Researcher: The target is a NUDIX domain-containing protein from the Asgard group, possibly one domain of a longer chain: MKSRRANSLSEEVGQFTFCVAAILENTKGEILLIKRAPDNPPENVWDVVGGAVEQFEDPFEGLKREVEEETGITDFEIVKALDDFHWYQEEPKWDMIGLTFWCKTNTREVILSDEHVKFKWLKPKDALKISNHQIVTSNLKQYIKEKNRLE
The starting binder, a minibinder of 70 residues, is this: MSEEEDSERLARLEDIVRRFQRGSPNDDAVEAGLAVLRRYFDPDELELLDRVLRRMARVVERRRRARRRR

The predicted pose of the binder on its target:
Amino acid sequence: MKSRRANSLSEEVGQFTFCVAAILENTKGEILLIKRAPDNPPENVWDVVGGAVEQFEDPFEGLKREVEEETGITDFEIVKALDDFHWYQEEPKWDMIGLTFWCKTNTREVILSDEHVKFKWLKPKDALKISNHQIVTSNLKQYIKEKNRLE
Amino acid sequence: MSEEEDSERLARLEDIVRRFQRGSPNDDAVEAGLAVLRRYFDPDELELLDRVLRRMARVVERRRRARRRR
């Protein structure tokens, strides 16, 4: 079925990748960072869980899939949408626009995929100390701000 | 919030994002999208979504202009 509305020019117009990410908080108030493997660019970054929403996948399905694939965690709930991000890459040309969600889980067990080499549950300020990517650092600062605002 | 409520509100967001990906969103489309989302997201989430949708619209417009110059 060719049910999607597109004209021939607009199929290429507005090609952005929609991404979802999670700051996962456990019952001790720690958040999860995972370290990208050397062969998973941008390599050696301490990242939040996330990835692109796939074709025919709503953002919640995408978030659940990425969290499970990257960490093995299947039980979490969304507190709220927390922050947006935008990352543009020239080669290959890739324009990513996304949302980072504040999420809570009752588990601390993590089983990484081969795309990551380490994980840490960290108090938010400690997560800031090891963050080495500007988008992740911004997401963490917004998380701390919002958590303080709601207290 | 229940998983059902999360699924519904994110499905509404998905509908809007996919329209933006396939179309030529303008300020009216952003406002229409935000009007739908007001039922599902709180005010600070809506400020965030406003920024996201406008960024998406700008990306689409920038790519259209670049294509016309080729």
């Amino acid at each position: 079925m060719k049910s999607r509305r597109a004209n021939s020019l607009s199929e290429e117009v507005g090609q952005f990748t929609f991404c979802v990410a999670a700051i996962l908080e456990n019952t001790k108030g720690e958040i999860l960072l995972i370290k990208r493997a050397p062969d998973n660019p941008p390599e050696n970054v301490w990242d939040v869980v996330g990835g692109a929403v796939e074709q025919f996948e709503d953002p919640f399905e995408g978030l659940k899939r990425e969290v499970e694939e990257e960490t093995g965690i299947t039980d979490f709930e969304i507190v709220k949408a927390l922050d947006d991000f935008h990352w543009y890459q020239e080669e290959p040309k890739w324009d990513m626009i996304g949302l980072t969600f504040w999420c809570k889980t009752n588990t601390r067990e993590v089983i990484l995929s081969d795309e990551h080499v380490k994980f840490k549950w960290l108090k938010p300020k400690d997560a800031l100390k090891i963050s080495n990517h500007q988008i992740v650092t911004s997401n963490l600062k917004q998380y701390i701000k919002e958590k303080n605002r709601l207290e | 919030m229940s998983e059902e409520e999360d699924s519904e509100r994110l499905a509404r967001l998905e509908d809007i994002v996919r329209r933006f990906q396939r179309g030529s969103p303008n300020d009216d489309a952003v406002e229409a999208g935000l009007a739908v989302l007001r039922r599902y997201f709180d005010p600070d989430e809506l400020e965030l979504l406003d920024r996201v949708l406008r960024r998406m619209a700008r990306v689409v417009e920038r790519r259209r202009r670049a294509r016309r110059r080729r």
Where on the target does it sit?

Modeller: Two binder helices carry the interface. Helix 1 lays L10 and V17 against the target's F60, F101, F16 and F18, while its E3 forms a salt bridge with the target's K64. Helix 3 sets L48, L49, V52 and M56 over a strand surface that includes L82, I97 and L99. Around that greasy centre, binder R51 and R55 pair with the target's D84, R62 pairs with D95, and D42 and D44 reach K80. Everything here, structures and outcomes alike, is computed; no binding has been measured.

Researcher: The first candidate is D6M/M56V/R63A. In helix 1, D6 packs on the target's F60 and I78; in helix 3, M56 covers F16, F18 and I97, and R63 lies along G14 and Q15. Is this an improvement over the best design so far?

Modeller: No, it's a predicted step backward, so the starting design stays. The model finds no pose it trusts, so there are no new contacts to read. One inference is that the shorter V56 and A63 fill less space against the target, but the three substitutions can't be separated.

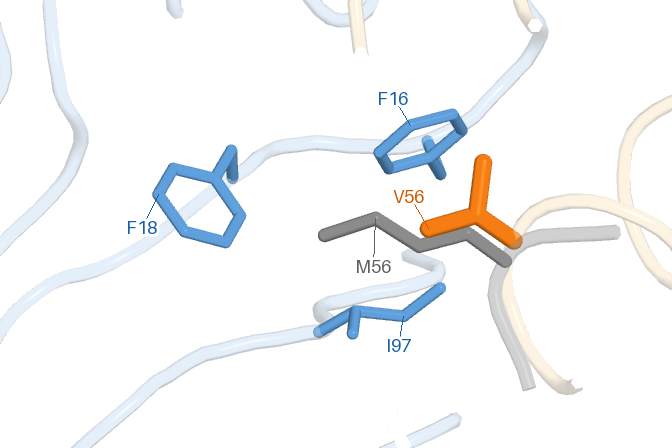
M56V, with the old side chain in gray, the new one in orange and the target's F16, F18 and I97 in blue. The close-ups each come from a single predicted structure, whose polar contacts are dashed; the description keeps to bonds found in a majority of the models.

Researcher: Next, R9E/V52A. R9, in helix 1, only grazes the target's I78 and V79. V52, in helix 3, packs on D84 and L99. True or false: this pair would boost affinity for the target?

Modeller: False; predicted affinity goes down, and by a large margin. The starting design is kept. No reliable pose emerges. Alanine offers less surface to L99 than valine does, which may contribute, though R9E could matter as much.

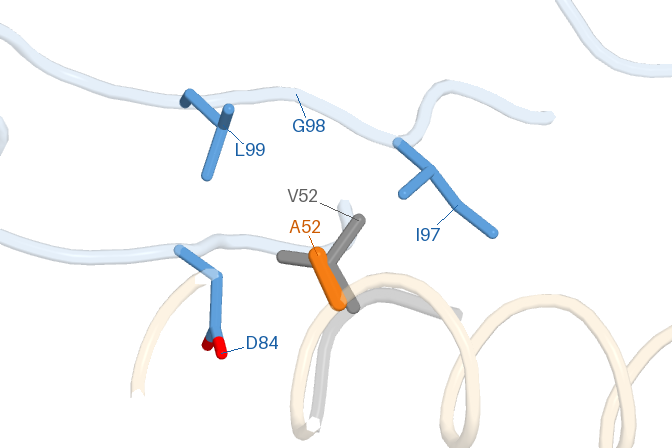
V52A beside the target's D84, I97, G98 and L99.

Researcher: Then L10R/G23P/R51K. L10 sits between the target's F60 and F101, loop residue G23 has no steady contact, and R51 has a salt bridge with D84. How does this affect the bound state?

Modeller: It is strongly destabilised, according to the prediction, and the starting design remains the best. The pose is too uncertain to give contacts. A likely factor is L10R, which puts a charge where a greasy side chain met two aromatic rings. R51K at least keeps the positive charge, but the trial doesn't isolate any of the three.

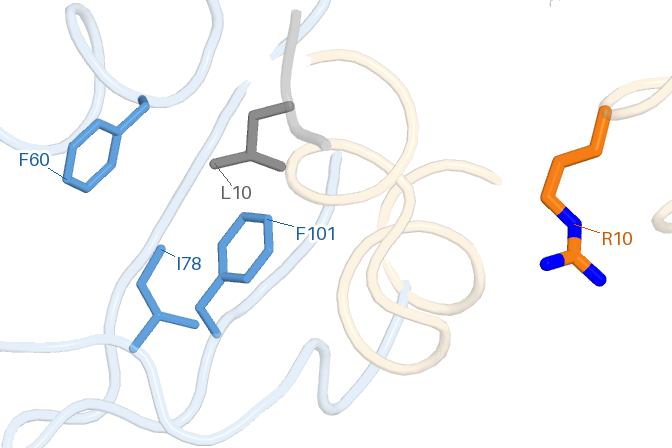
L10R laid onto the earlier design's pose, with the target's F60, I78 and F101.

Researcher: A single substitution now, R55Y. R55 is in helix 3, with a salt bridge to the target's D84, a hydrogen bond to H86 and packing on H86 and I97. Does the binder still bind as well as the best design so far?

Modeller: No, it is predicted to bind far less well, and R55 stays. The model can't place the variant with confidence. Here the effect belongs to one residue: tyrosine has an aromatic ring but no positive charge to answer D84, which probably accounts for part of the loss.

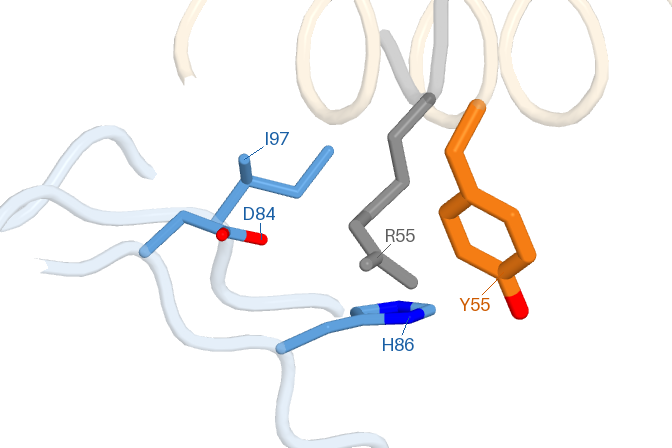
R55Y laid onto the earlier design's pose, near the target's D84, H86 and I97.

Researcher: What about E45R/R51N? E45 packs on the target's K80 and A81 and its side chain hydrogen-bonds to the backbone of A81. R51 has its salt bridge with D84. Is the pair an improvement?

Modeller: No, a large step backward is predicted, and neither substitution is carried forward. Again there is no dependable pose. The charges suggest a reason: E45R brings a positive group up to K80, and R51N removes the one facing D84. Which matters more is unknown.

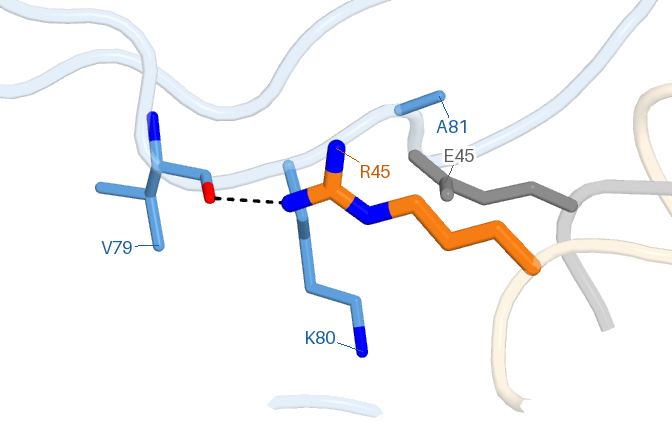
E45R beside the target's V79, K80 and A81.

Researcher: R9S comes alone. R9 merely brushes the target's I78 and V79. True or false: serine there would boost affinity?

Modeller: False; affinity is predicted to fall sharply, so R9 stays. The variant's pose is unresolved, and the slight contacts of R9 don't explain so large a drop.

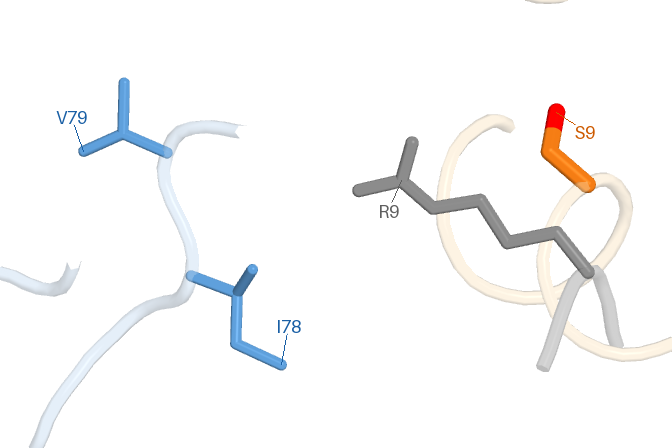
R9S, with the target's I78 and V79.

Researcher: The next candidate is E14Q/R22E/M56P. E14 packs on the target's D58 and P59, R22 touches nothing steadily, and M56 covers F16, F18 and I97 from the middle of the interface. What happens to the bound state?

Modeller: The prediction has it heavily destabilised, and the starting design holds its place. No contacts can be read with confidence. Proline is a poor fit inside a helix, so M56P may well disturb helix 3 as well as remove the methionine's packing. The other two changes can't be ruled out.

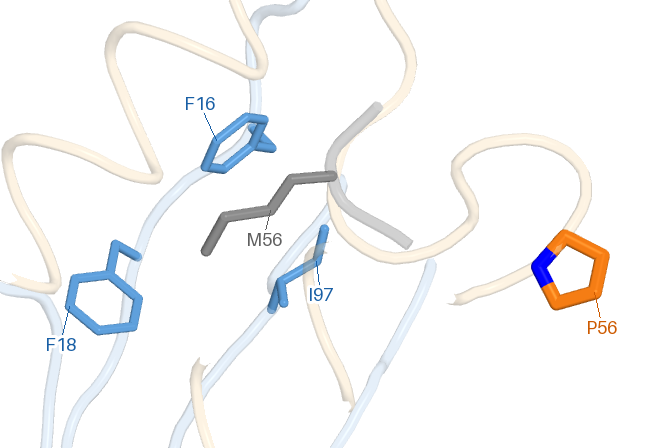
M56P laid onto the earlier design's pose, with the target's F16, F18 and I97.

Researcher: Now E3V/R9Y, both in helix 1. E3 packs on the target's F60 and has the salt bridge with K64; R9 has only its light touch on I78 and V79. Does the binder hold on as well as before?

Modeller: No, much weaker binding is predicted, and both original residues are kept. The pose can't be trusted. E3V gives up the charge that faced K64, a plausible cost, but R9Y is changed at the same time.

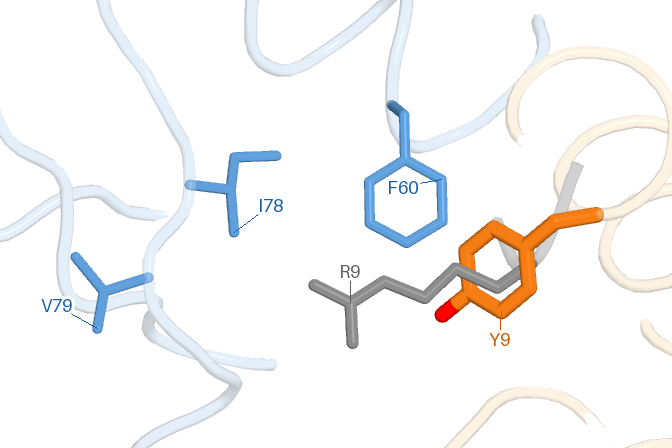
R9Y beside the target's F60, I78 and V79.

Researcher: G23L/R63T follows. G23, in the loop, has no steady contact, while R63, near the end of helix 3, packs on the target's G14 and Q15. Is the variant better than the best design so far?

Modeller: No, it's predicted to be far worse, and the starting design stays. There is no settled pose to examine. Threonine is shorter than arginine and would cover less of the G14 loop, but nothing shows whether that or G23L does the harm.

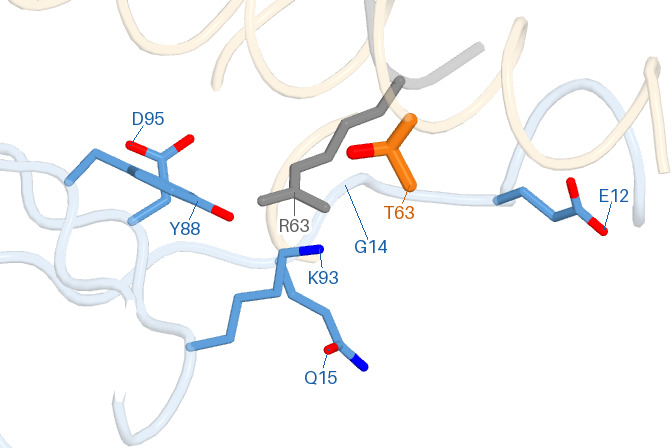
R63T, with the target's E12, G14, Q15, Y88, K93 and D95.

Researcher: Then E14R/R18Q. E14 lies against the target's D58 and P59, and the side chain of R18 hydrogen-bonds to the backbone of E54. True or false: this would boost affinity?

Modeller: True, predicted affinity goes up, and both substitutions are carried forward. R14 packs on the same D58 and P59, while Q18 has no steady contact. Elsewhere, R63 gains a hydrogen bond to the backbone of G14. A positive side chain beside acidic D58 is probably more at ease than a negative one, though the pair was tested only together.

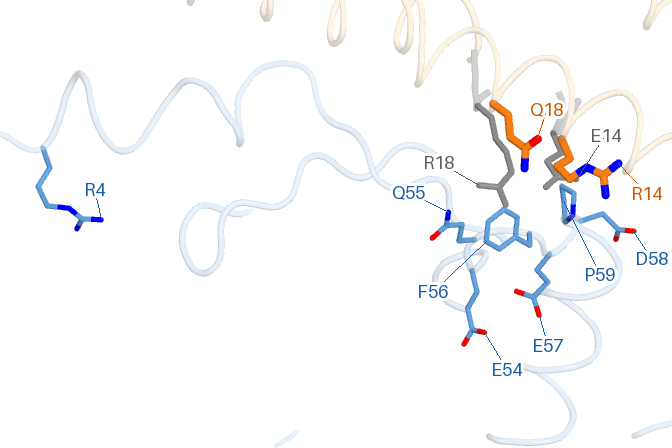
E14R and R18Q near the target's R4, E54, Q55, F56, E57, D58 and P59.

Researcher: With those two in place, V60A. V60 is in helix 3 and packs on the target's F16. How does trimming it affect the bound state?

Modeller: It is destabilised in the prediction, so V60 is kept. A60 no longer reaches F16 steadily, as expected of a smaller side chain. Helix 1 changes too: E3 and D6 lose their packing on F60, while L13 gains some there.

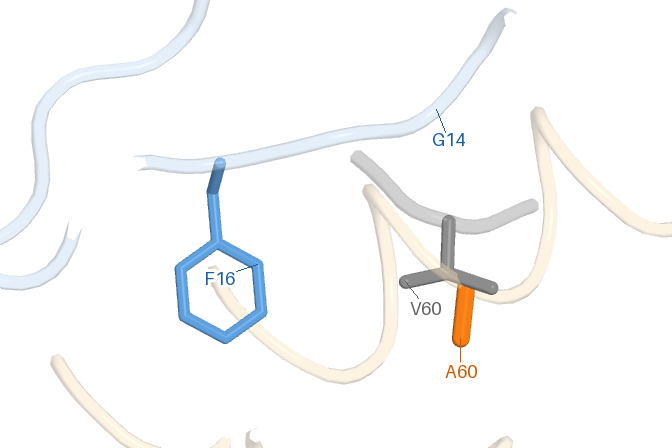
V60A, with the target's G14 and F16.

Researcher: L49Q next. L49, also in helix 3, packs on the target's L99. Does the binder still bind as well?

Modeller: No, it is expected to bind far less well, and L49 stays. The model offers no firm pose. Since this is the only change, the loss belongs to it, and the likely reason is a polar amide placed against greasy L99.

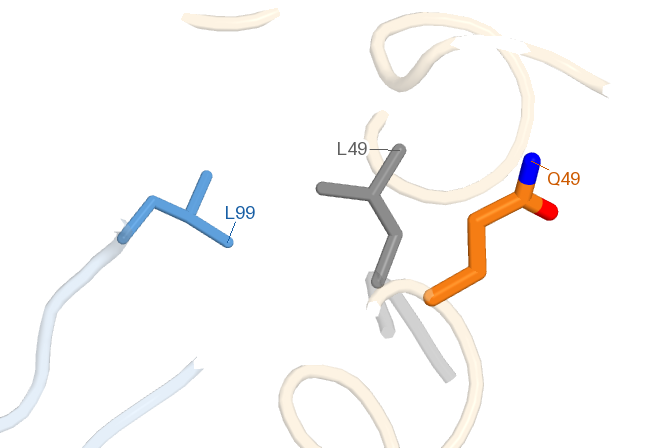
L49Q laid onto the earlier design's pose, beside the target's L99.

Researcher: Now E3D/A11S/L49I. E3 packs on the target's F60 and pairs with K64, A11 just touches D58, and L49 packs on L99. Is it an improvement?

Modeller: Yes, an improvement is predicted, and all three join the best design so far. The contacts don't explain it: D3 keeps F60 but loses the salt bridge with K64, S11 touches D58 as lightly as before, and I49 only skims L99. The gain can't be assigned to any one substitution.

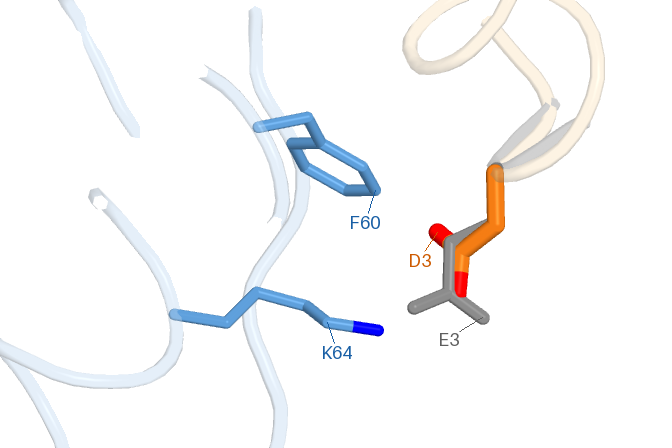
E3D beside the target's F60 and K64.

Researcher: S7R is another single change. S7, in helix 1, lightly touches the target's D58 and F60. True or false: arginine would raise affinity?

Modeller: True, affinity is predicted to rise, and S7R is carried forward. R7 packs on F60 and forms a salt bridge with E61, while R14 gives up its contact with D58. As the only substitution, S7R earns the credit, most likely through the new pairing of opposite charges.

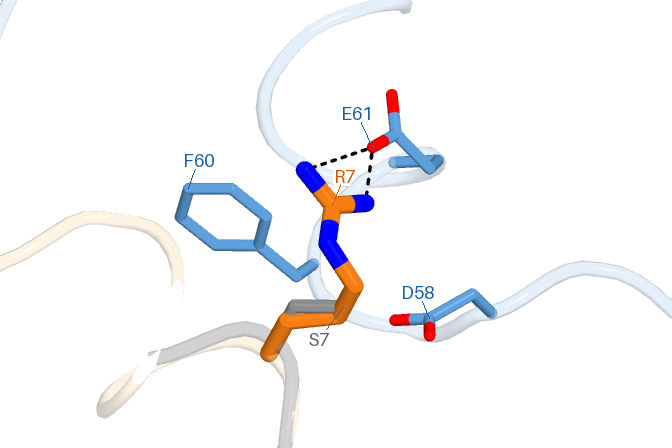
S7R, with the target's D58, F60 and E61.

Researcher: Next is D6L/L48H/V59L. D6 packs on the target's F60 and I78, L48 on A81, L82 and D83, and V59 on G14, Q15, F16 and D95. What becomes of the bound state?

Modeller: It is strongly destabilised, by the prediction, and none of the three is kept. L6 hardly meets I78. H48 gains hydrogen bonds to D84 and to the backbone of L82 and D84, but loses A81. L59 shifts towards I97, and the salt bridge between binder R62 and the target's D95 disappears. The new hydrogen bonds evidently don't make up for the rest, though the contacts don't say which change costs most.

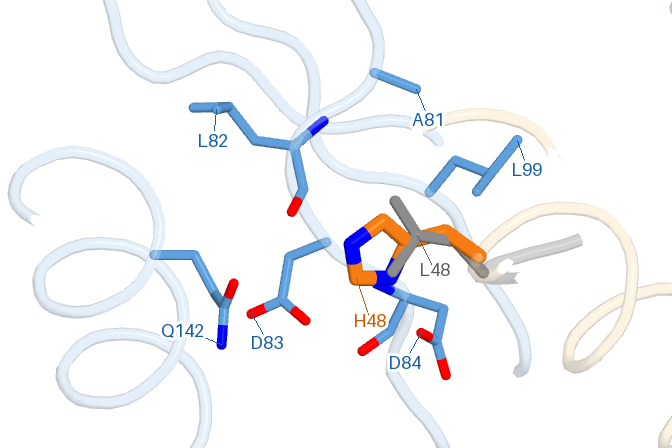
L48H near the target's A81, L82, D83, D84, L99 and Q142.

Researcher: V17L/Q21K/E45Q, then. V17 packs on the target's F16 and F18. Q21 packs on F16 and its side chain hydrogen-bonds to that residue's backbone. E45 packs on K80 and A81 and bonds to the backbone of A81. Does binding hold up?

Modeller: No, far weaker binding is predicted, and the best design so far is unchanged. The whole binder shifts. L17 now meets F18 and L99, K21 bonds to the backbone of E54 and Q55, and D3 and D6 lose F60. Q45 keeps the contacts of E45 but not the negative charge near K80. With three changes and a moved pose, the cause stays open.

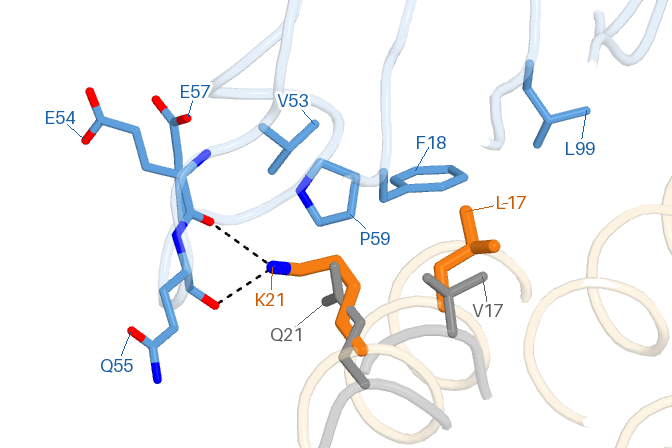
V17L and Q21K, with the old binder laid onto the new pose, near the target's F18, V53, E54, Q55, E57, P59 and L99.

Researcher: And F41W/V59L? F41, in the loop, has no steady contact; V59 packs on the target's G14, Q15, F16 and D95. Is it an improvement?

Modeller: No, it's predicted to be on par, so the best design so far stays as it is. W41 picks up F101, and L59 trades G14 and Q15 for I97. Against that, R62 loses its salt bridge with D95, and R55 swaps its hydrogen bond to H86 for a salt bridge with D84. Gains and losses may roughly cancel.

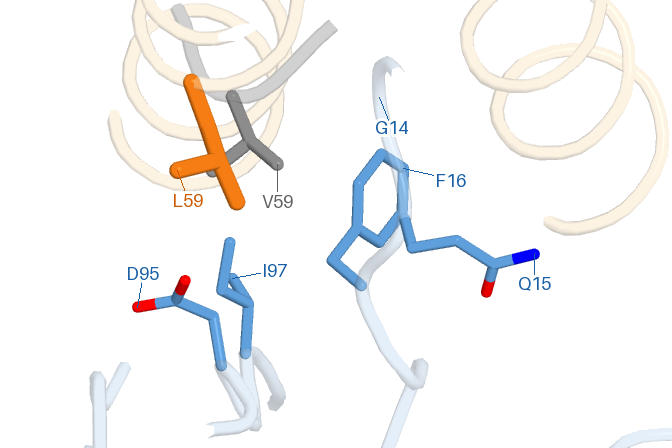
V59L, with the target's G14, Q15, F16, D95 and I97.

Researcher: Which design ends up the overall best?

Modeller: The one carrying E3D, S7R, A11S, E14R, R18Q and L49I, predicted to bind far better than the start: MSDEEDRERLSRLRDIVQRFQRGSPNDDAVEAGLAVLRRYFDPDELELIDRVLRRMARVVERRRRARRRR

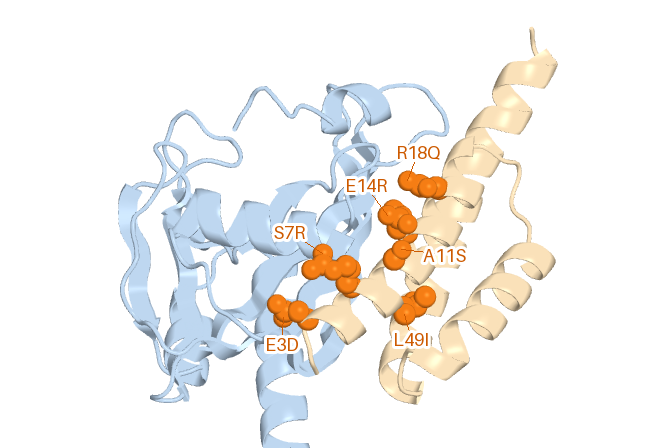
The whole final complex, with the target in pale blue, the binder in pale orange and the side chains that differ from the start as orange spheres.

Researcher: So what does this target want from a binder?

Modeller: The predictions favor a greasy core ringed by matched charges. Binder L10, V17, V52, M56 and V60 cover the target's F16, F18, F60, I97, L99 and F101. V60A alone shows that size counts at 60, and L49Q alone that an amide is unwelcome at 49, where isoleucine is accepted within a winning trio. Position 59 looks more forgiving, since leucine there came out level alongside F41W.

Around the rim, the target's acids call for positive side chains. R7 facing E61 is the clearest gain, and R55, near D84 and H86, shouldn't become tyrosine. R14 beside D58 and R51 beside D84 fit the same pattern, but were tested only in combinations. Near K80, the acids D42 and E45 look suitable, with the same doubt for E45.

Avoid proline within helix 3 and charge in the greasy core, both sensible cautions though neither was isolated. Leave R9 alone as well: every substitution there came with a large predicted loss, serine even on its own, and the contacts don't reveal why.